Scientist: The target is Group-specific protein from Bacillus: MNKLGIKLFLEKAKLGANIVICYLEQNESERVSGEIVELDEKSITVKCHLFGTVFSNVEVPFKNIWSHSLEG

The starting nanobody, numbered sequentially along its chain, is: QVQLQESGGGLVQAGGSLRLSCATSTHLDDSWFVAWFRQAPGKEREFVAVLIFRGGITDYANSVKNRFTISRDNAKNTVYLQMNSLKPEDTAVYYCAAANFDNPRLKGLRHLNWGQGTQVTVSS

Backbone model:
Amino acid sequence: MNKLGIKLFLEKAKLGANIVICYLEQNESERVSGEIVELDEKSITVKCHLFGTVFSNVEVPFKNIWSHSLEG
Amino acid sequence: QVQLQESGGGLVQAGGSLRLSCATSTHLDDSWFVAWFRQAPGKEREFVAVLIFRGGITDYANSVKNRFTISRDNAKNTVYLQMNSLKPEDTAVYYCAAANFDNPRLKGLRHLNWGQGTQVTVSS
Repeated sequence: MNKLGIKLFLEKAKLGANIVICYLEQNESERVSGEIVELDEKSITVKCHLFGTVFSNVEVPFKNIWSHSLEG
Repeated sequence: QVQLQESGGGLVQAGGSLRLSCATSTHLDDSWFVAWFRQAPGKEREFVAVLIFRGGITDYANSVKNRFTISRDNAKNTVYLQMNSLKPEDTAVYYCAAANFDNPRLKGLRHLNWGQGTQVTVSS
């Protein structure tokens, strides 16, 4: 995302909201889905389900995001 | 990168017991978990049991609850799956997997450190 996209995203995003993010990691497209648990001006952290009762927190830099479910 | 090796699989009659072992190439500290999965022919890999090292927290799939026990021997860098009251439906390749909760790229099963698998066959 560019700076304008990040600004618009941060105005809409809320901790505790569910999100789907598509992003680049090591030149490969990746996708994460889950609850927003942390936000700052550089990155988003999403709590995603792995298996059973196990969750992990995935940090994604905004610069690597090319699509998300809050576009509107 | 941590390497995992399963052992202890084999052929057993229904109602019998087996203990699977998952040896890790290095010591895993409290930020790690180890889990067991299984895959029967033509089915997707399914969760069996997990041990979260911090606090010794365990969880099990409903299909194995009260029959299987996951445990750890810290001195031997080994996690065990004790399988009791085995049924033909437990027949599968069993895999151990591990990951560090501090890994910010841990988002799915493909990002776990996987073992090679060990076959368990339960005859009726």

Colleague: Every structure and every effect on binding here comes from a computer prediction, not a measurement.

Scientist: What does Lys107→Leu do in the nanobody's CDR3?

Colleague: The predicted effect is neutral, so the starting design remains the reference. Lysine forms salt bridges with target Glu25 and Glu30. Leucine loses those but packs against target Glu30, Val32 and Val58, while the binder's Arg105 picks up a bridge to Glu30, which may compensate.

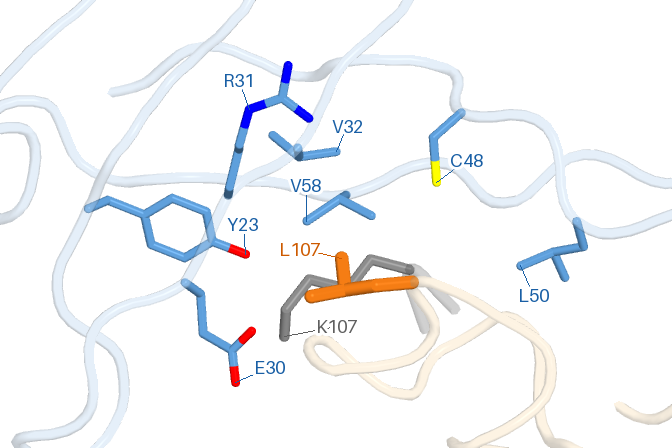
Lys107→Leu near target Tyr23, Glu30, Val32 and Val58, with the old side chain gray, the new one orange and target residues blue. Throughout, dashed lines are the polar contacts of just the one model drawn; a bond that most other predictions lack is treated as absent in the text.

Scientist: And His111→Lys, further along that loop?

Colleague: Its predicted effect is positive, and this variant becomes the reference. Histidine only grazes target Glu25, whereas the longer, positively charged lysine forms a salt bridge with it. That plausibly explains the gain, although the binder's Lys107 gives up its own bridge to Glu25.

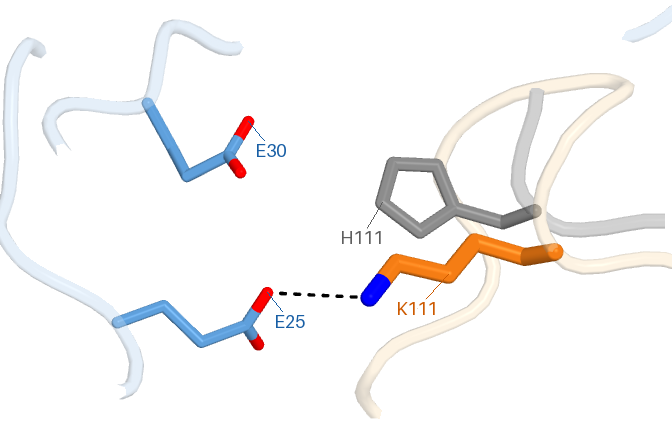
His111→Lys with target Glu25 and Glu30.

Scientist: How does Phe101→Leu, also in CDR3, compare?

Colleague: It has a positive predicted effect and joins Lys111 in the reference. Phenylalanine rests against target Val54, while the smaller leucine just brushes Val54 and Phe55. With less direct packing, the contacts don't explain the improvement.

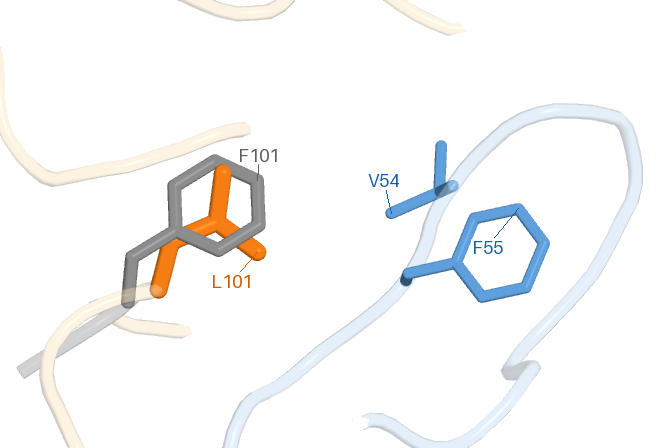
Phe101→Leu with target Val54 and Phe55.

Scientist: What about Leu106→Phe, in the middle of CDR3?

Colleague: The predicted effect is strongly negative, so leucine stays. It packs against target Leu50 and Ser56 and makes a backbone hydrogen bond to Ser56. With phenylalanine, the complex cannot be modelled reliably. Perhaps the rigid ring doesn't fit where leucine does.

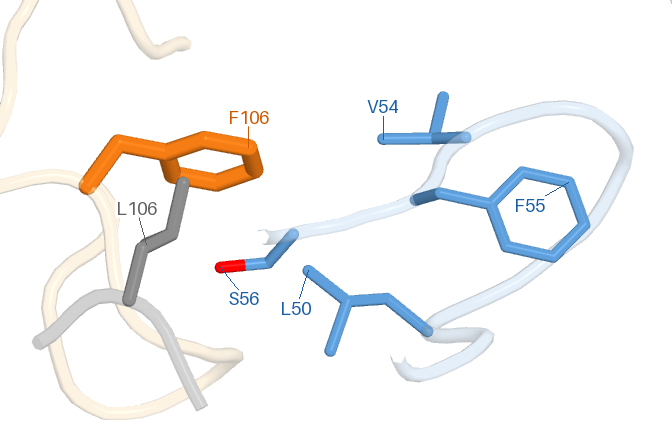
Leu106→Phe with target Leu50, Val54, Phe55 and Ser56.

Scientist: Suppose the ring goes three residues later, with Leu109→Phe?

Colleague: That gives a negative predicted effect and is dropped. Both side chains lie against target Phe51, so the contacts alone don't show why. The binder's Phe33, Ala35, Phe37, Phe47 and Val50 already surround that residue in the starting design, and another ring may crowd it.

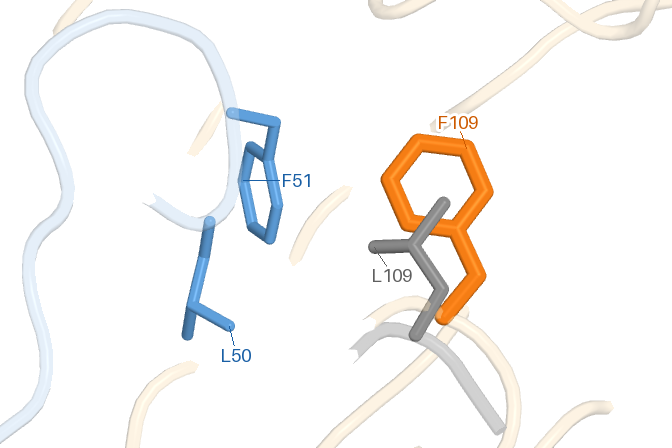
Leu109→Phe with target Leu50 and Phe51.

Scientist: What happens next door with Gly108→Ser?

Colleague: The prediction is essentially unchanged, and the reference keeps glycine. Either residue makes only glancing contact with target Leu50. The binder's Phe33 stops packing against Leu50, at no evident cost.

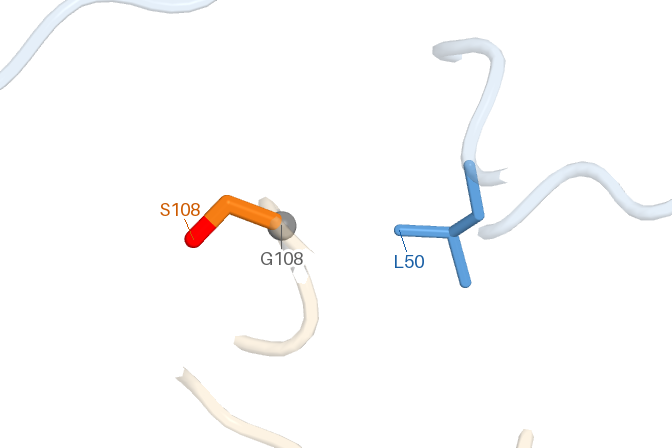
Gly108→Ser with target Leu50.

Scientist: And Gly108→Ala?

Colleague: Neutral again in its predicted effect, so it isn't adopted. Alanine skims target Leu50 just as glycine does. The loop apparently tolerates a small side chain here and doesn't depend on glycine's flexibility.

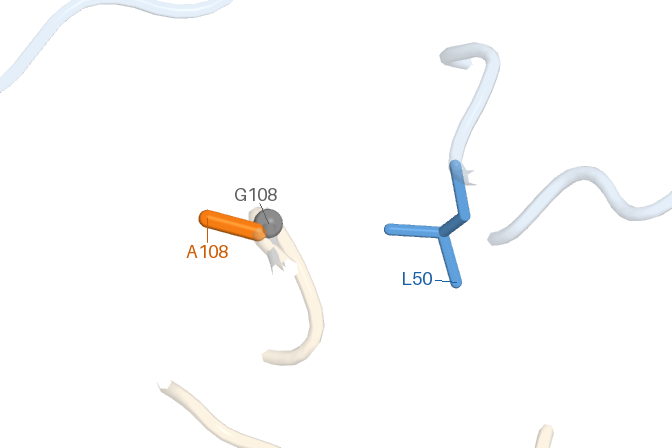
Gly108→Ala with target Leu50.

Scientist: How about Ile52→Leu + Leu109→Phe?

Colleague: Together they have a large negative predicted effect, and neither is kept. In CDR2, residue 52 hardly reaches target Val54 in either form, and Phe109 still meets target Phe51. The pair fares worse than Phe109 alone, suggesting that Leu52 adds a cost in this combination, though the contacts don't reveal one.

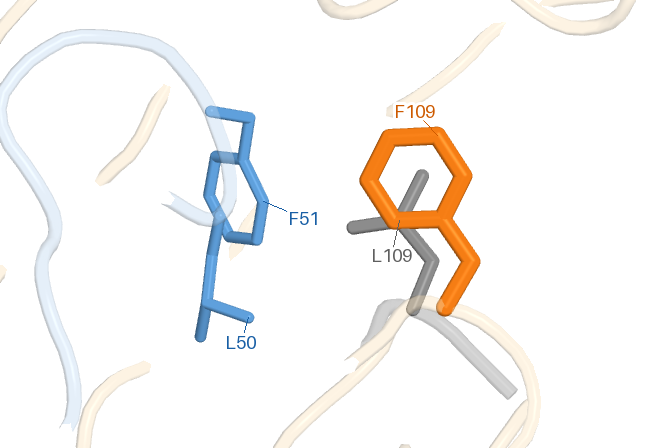
Leu109→Phe with target Leu50 and Phe51.

Scientist: What does Leu106→Gln give?

Colleague: A sharply negative predicted effect, leaving the reference as it is. No dependable binding arrangement emerges to replace leucine's contacts with target Leu50 and Ser56. Glutamine has the same backbone groups for hydrogen bonding, so its polar side chain is the likely mismatch beside hydrophobic Leu50.

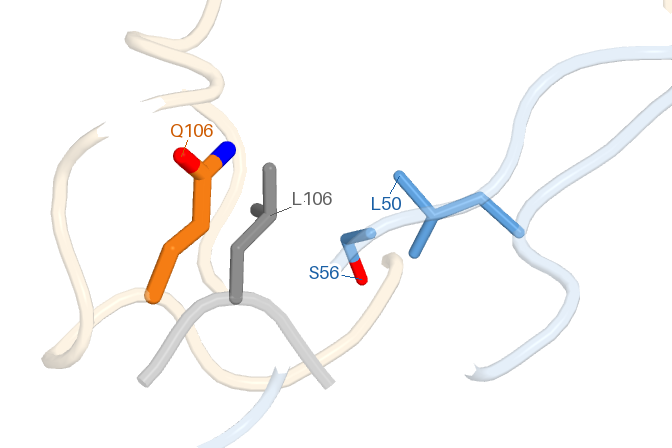
Leu106→Gln, laid onto the earlier design's pose, with target Leu50 and Ser56.

Scientist: And Leu109→Thr?

Colleague: Here the predicted effect is negligible, and leucine is retained. Threonine still packs against target Phe51, although the binder's Lys107 loses touch with target Val58. This position seems to accept a smaller, partly polar residue more readily than an aromatic one.

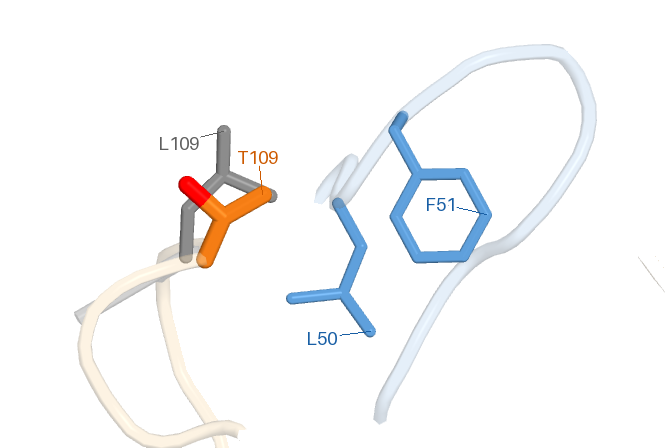
Leu109→Thr with target Leu50 and Phe51.

Scientist: Where does Leu106→Val come out?

Colleague: Its predicted effect is heavily negative, so it is set aside. Once again the nanobody cannot be placed with confidence. Valine is hydrophobic, but shorter and branched closer to the backbone. Taken with phenylalanine and glutamine, this suggests that the spot by target Leu50 and Ser56 needs leucine's shape as well as its nonpolar character.

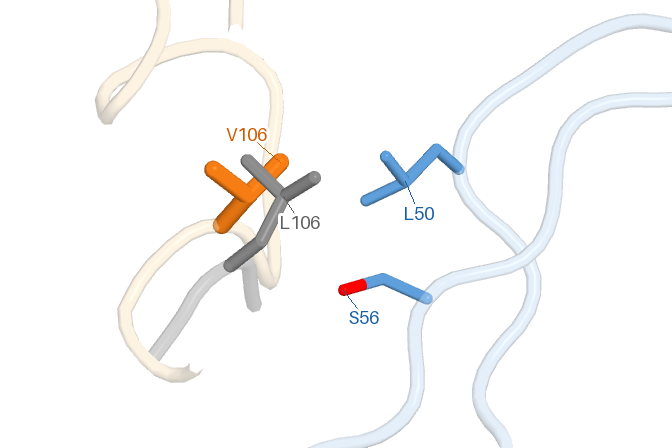
Leu106→Val with target Leu50 and Ser56.

Scientist: What about Asp59→Tyr + Leu109→Met?

Colleague: The predicted effect is strongly negative, and both are discarded. In the reference, Asp59 of CDR2 hydrogen-bonds to and packs against target Thr53, while Leu109 contacts target Phe51. The variant has no trustworthy pose. Replacing a compact hydrogen-bond acceptor with a bulky ring could disturb the fit, but neither substitution appears alone, so the blame can't be assigned.

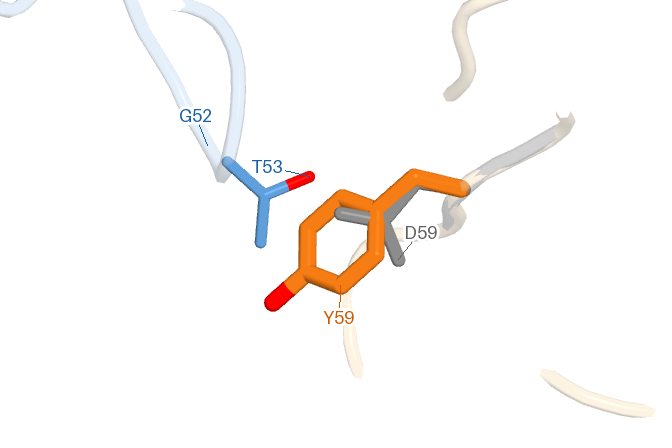
Asp59→Tyr, laid onto the earlier design's pose, with target Gly52 and Thr53.

Scientist: How does Lys107→His fare?

Colleague: It brings a positive predicted effect and enters the reference. Lysine's salt bridges to target Glu25 and Glu30 give way to a hydrogen bond with Glu25, while packing against target Glu30, Val32 and Val58 persists. The binder's Arg105 also settles against Glu25. A more compact side chain may suit this partly acidic, partly hydrophobic patch.

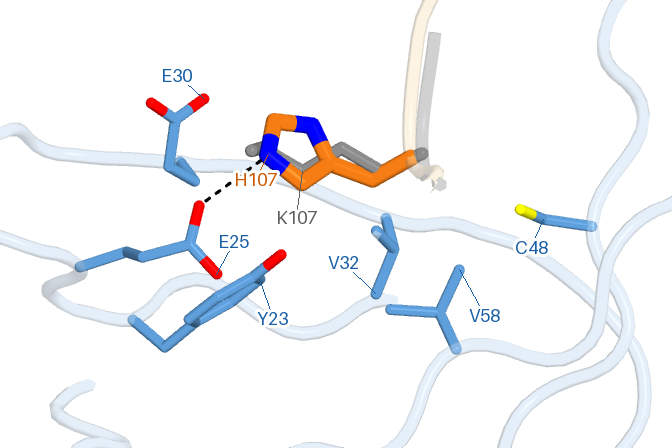
Lys107→His with target Tyr23, Glu25, Glu30, Val32 and Val58.

Scientist: And Arg110→Gln, also in CDR3?

Colleague: The predicted effect is neutral, so arginine remains. Its salt bridges to target Glu28 and Glu30 disappear, and glutamine only just reaches Glu30. Meanwhile the binder's Arg105 gains a bridge to target Glu25. The loop's positive charges may partly stand in for one another.

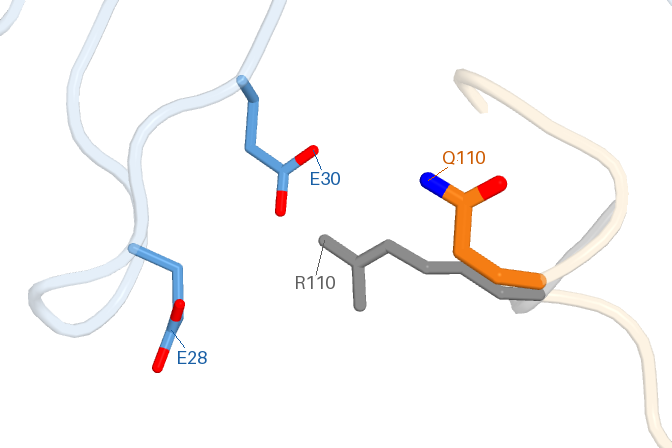
Arg110→Gln with target Glu28 and Glu30.

Scientist: What follows from His107→Val?

Colleague: No appreciable change is predicted, and the reference keeps histidine. Valine packs against target Val32 and Val58 but cannot make the hydrogen bond to Glu25. The binder's Arg105 and Lys111 gain salt bridges to target Glu25 and Glu30, respectively. So that hydrogen bond looks dispensable, and the common thread at position 107 is packing against the two valines.

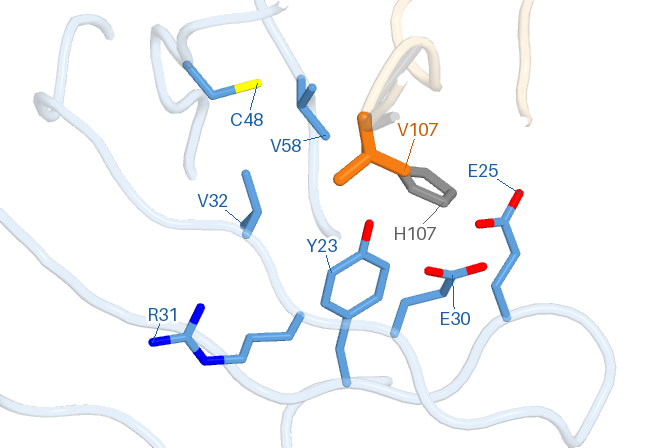
His107→Val with target Glu25, Glu30, Val32 and Val58.

Scientist: What about Trp32→Tyr + Gly108→Ser?

Colleague: For this pair the predicted effect is positive, and both go into the reference. Residue 32, in the binder's CDR1, has no persistent target contact before or after, and Ser108 only brushes target Leu50, as glycine does. The contacts leave the gain unexplained. Serine alone was neutral in an earlier reference, which hints at a role for tyrosine or the combination without isolating it.

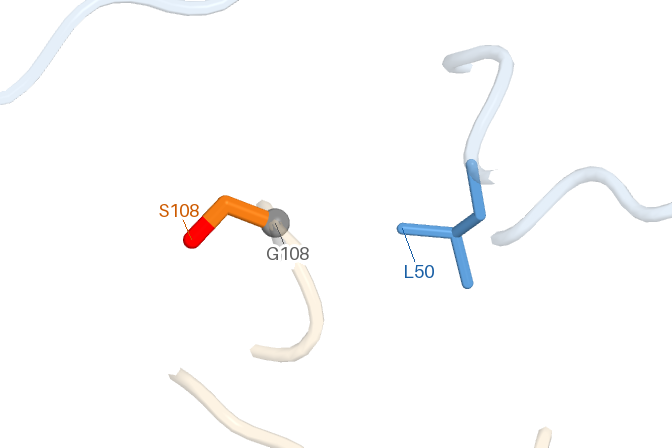
Gly108→Ser with target Leu50.

Scientist: And Ser108→Ile + Arg110→Leu?

Colleague: Their predicted effect is large and negative, so neither is carried forward. Ile108 now lies against target Glu25 and Glu30, away from Leu50. Leu110 trades arginine's salt bridge to Glu30 for packing against target Leu50 and Phe51. Despite some new contacts, the backbone hydrogen bonds from binder Pro104 to target Glu59 and from binder Leu106 to target Ser56 are lost. The loop seems to rearrange, though neither substitution can be singled out.

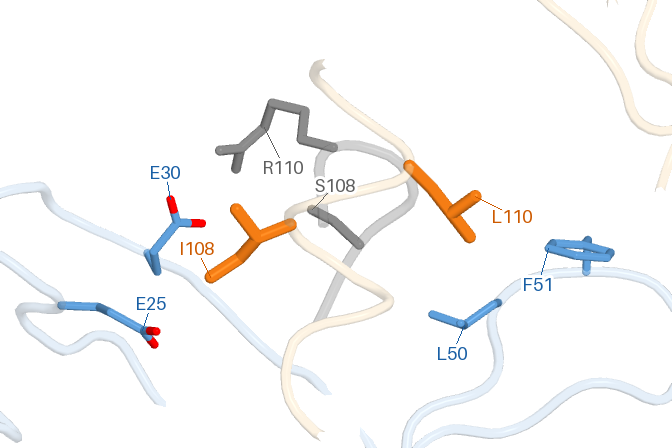
Ser108→Ile + Arg110→Leu with target Glu25, Glu30, Leu50 and Phe51.

Scientist: Which design is best overall?

Colleague: The one carrying Trp32→Tyr + Phe101→Leu + Lys107→His + Gly108→Ser + His111→Lys. It is predicted to bind far better than the start, with a confidently modelled interface. Its sequence is: QVQLQESGGGLVQAGGSLRLSCATSTHLDDSYFVAWFRQAPGKEREFVAVLIFRGGITDYANSVKNRFTISRDNAKNTVYLQMNSLKPEDTAVYYCAAANLDNPRLHSLRKLNWGQGTQVTVSS

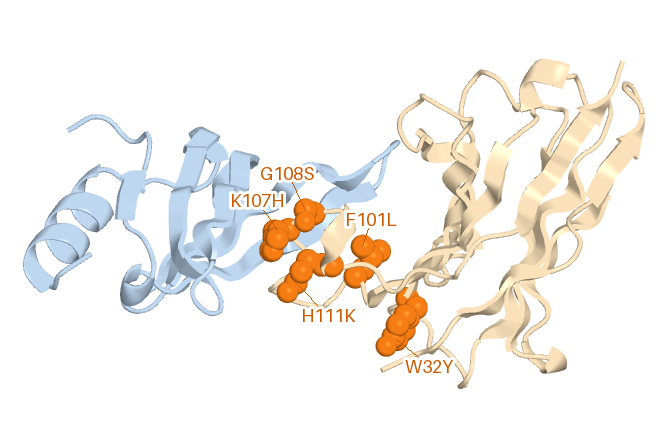
The whole final complex, with the target pale blue, the binder pale orange and side chains that differ from the start as orange spheres.

Scientist: So what does this target want from a binder?

Colleague: The predictions favor a hydrophobic cradle for target Phe51, built from binder Phe33, Ala35, Phe37, Phe47, Val50 and Leu109, with Asp59 hydrogen-bonding to target Thr53. In CDR3, they favor leucine at 106 and intact backbone hydrogen bonds to target Ser56 and Glu59.

Target Glu25 and Glu30 suit nearby positive charges, particularly lysine at binder position 111, though individual salt bridges can be spared. Histidine or valine at 107 serves to cover target Val32 and Val58. Leucine is preferred to phenylalanine at 101, and small residues are tolerated at 108.

The predictions argue against replacing Leu106, putting phenylalanine at 109, or introducing bulky hydrophobic residues at 108 and 110 together.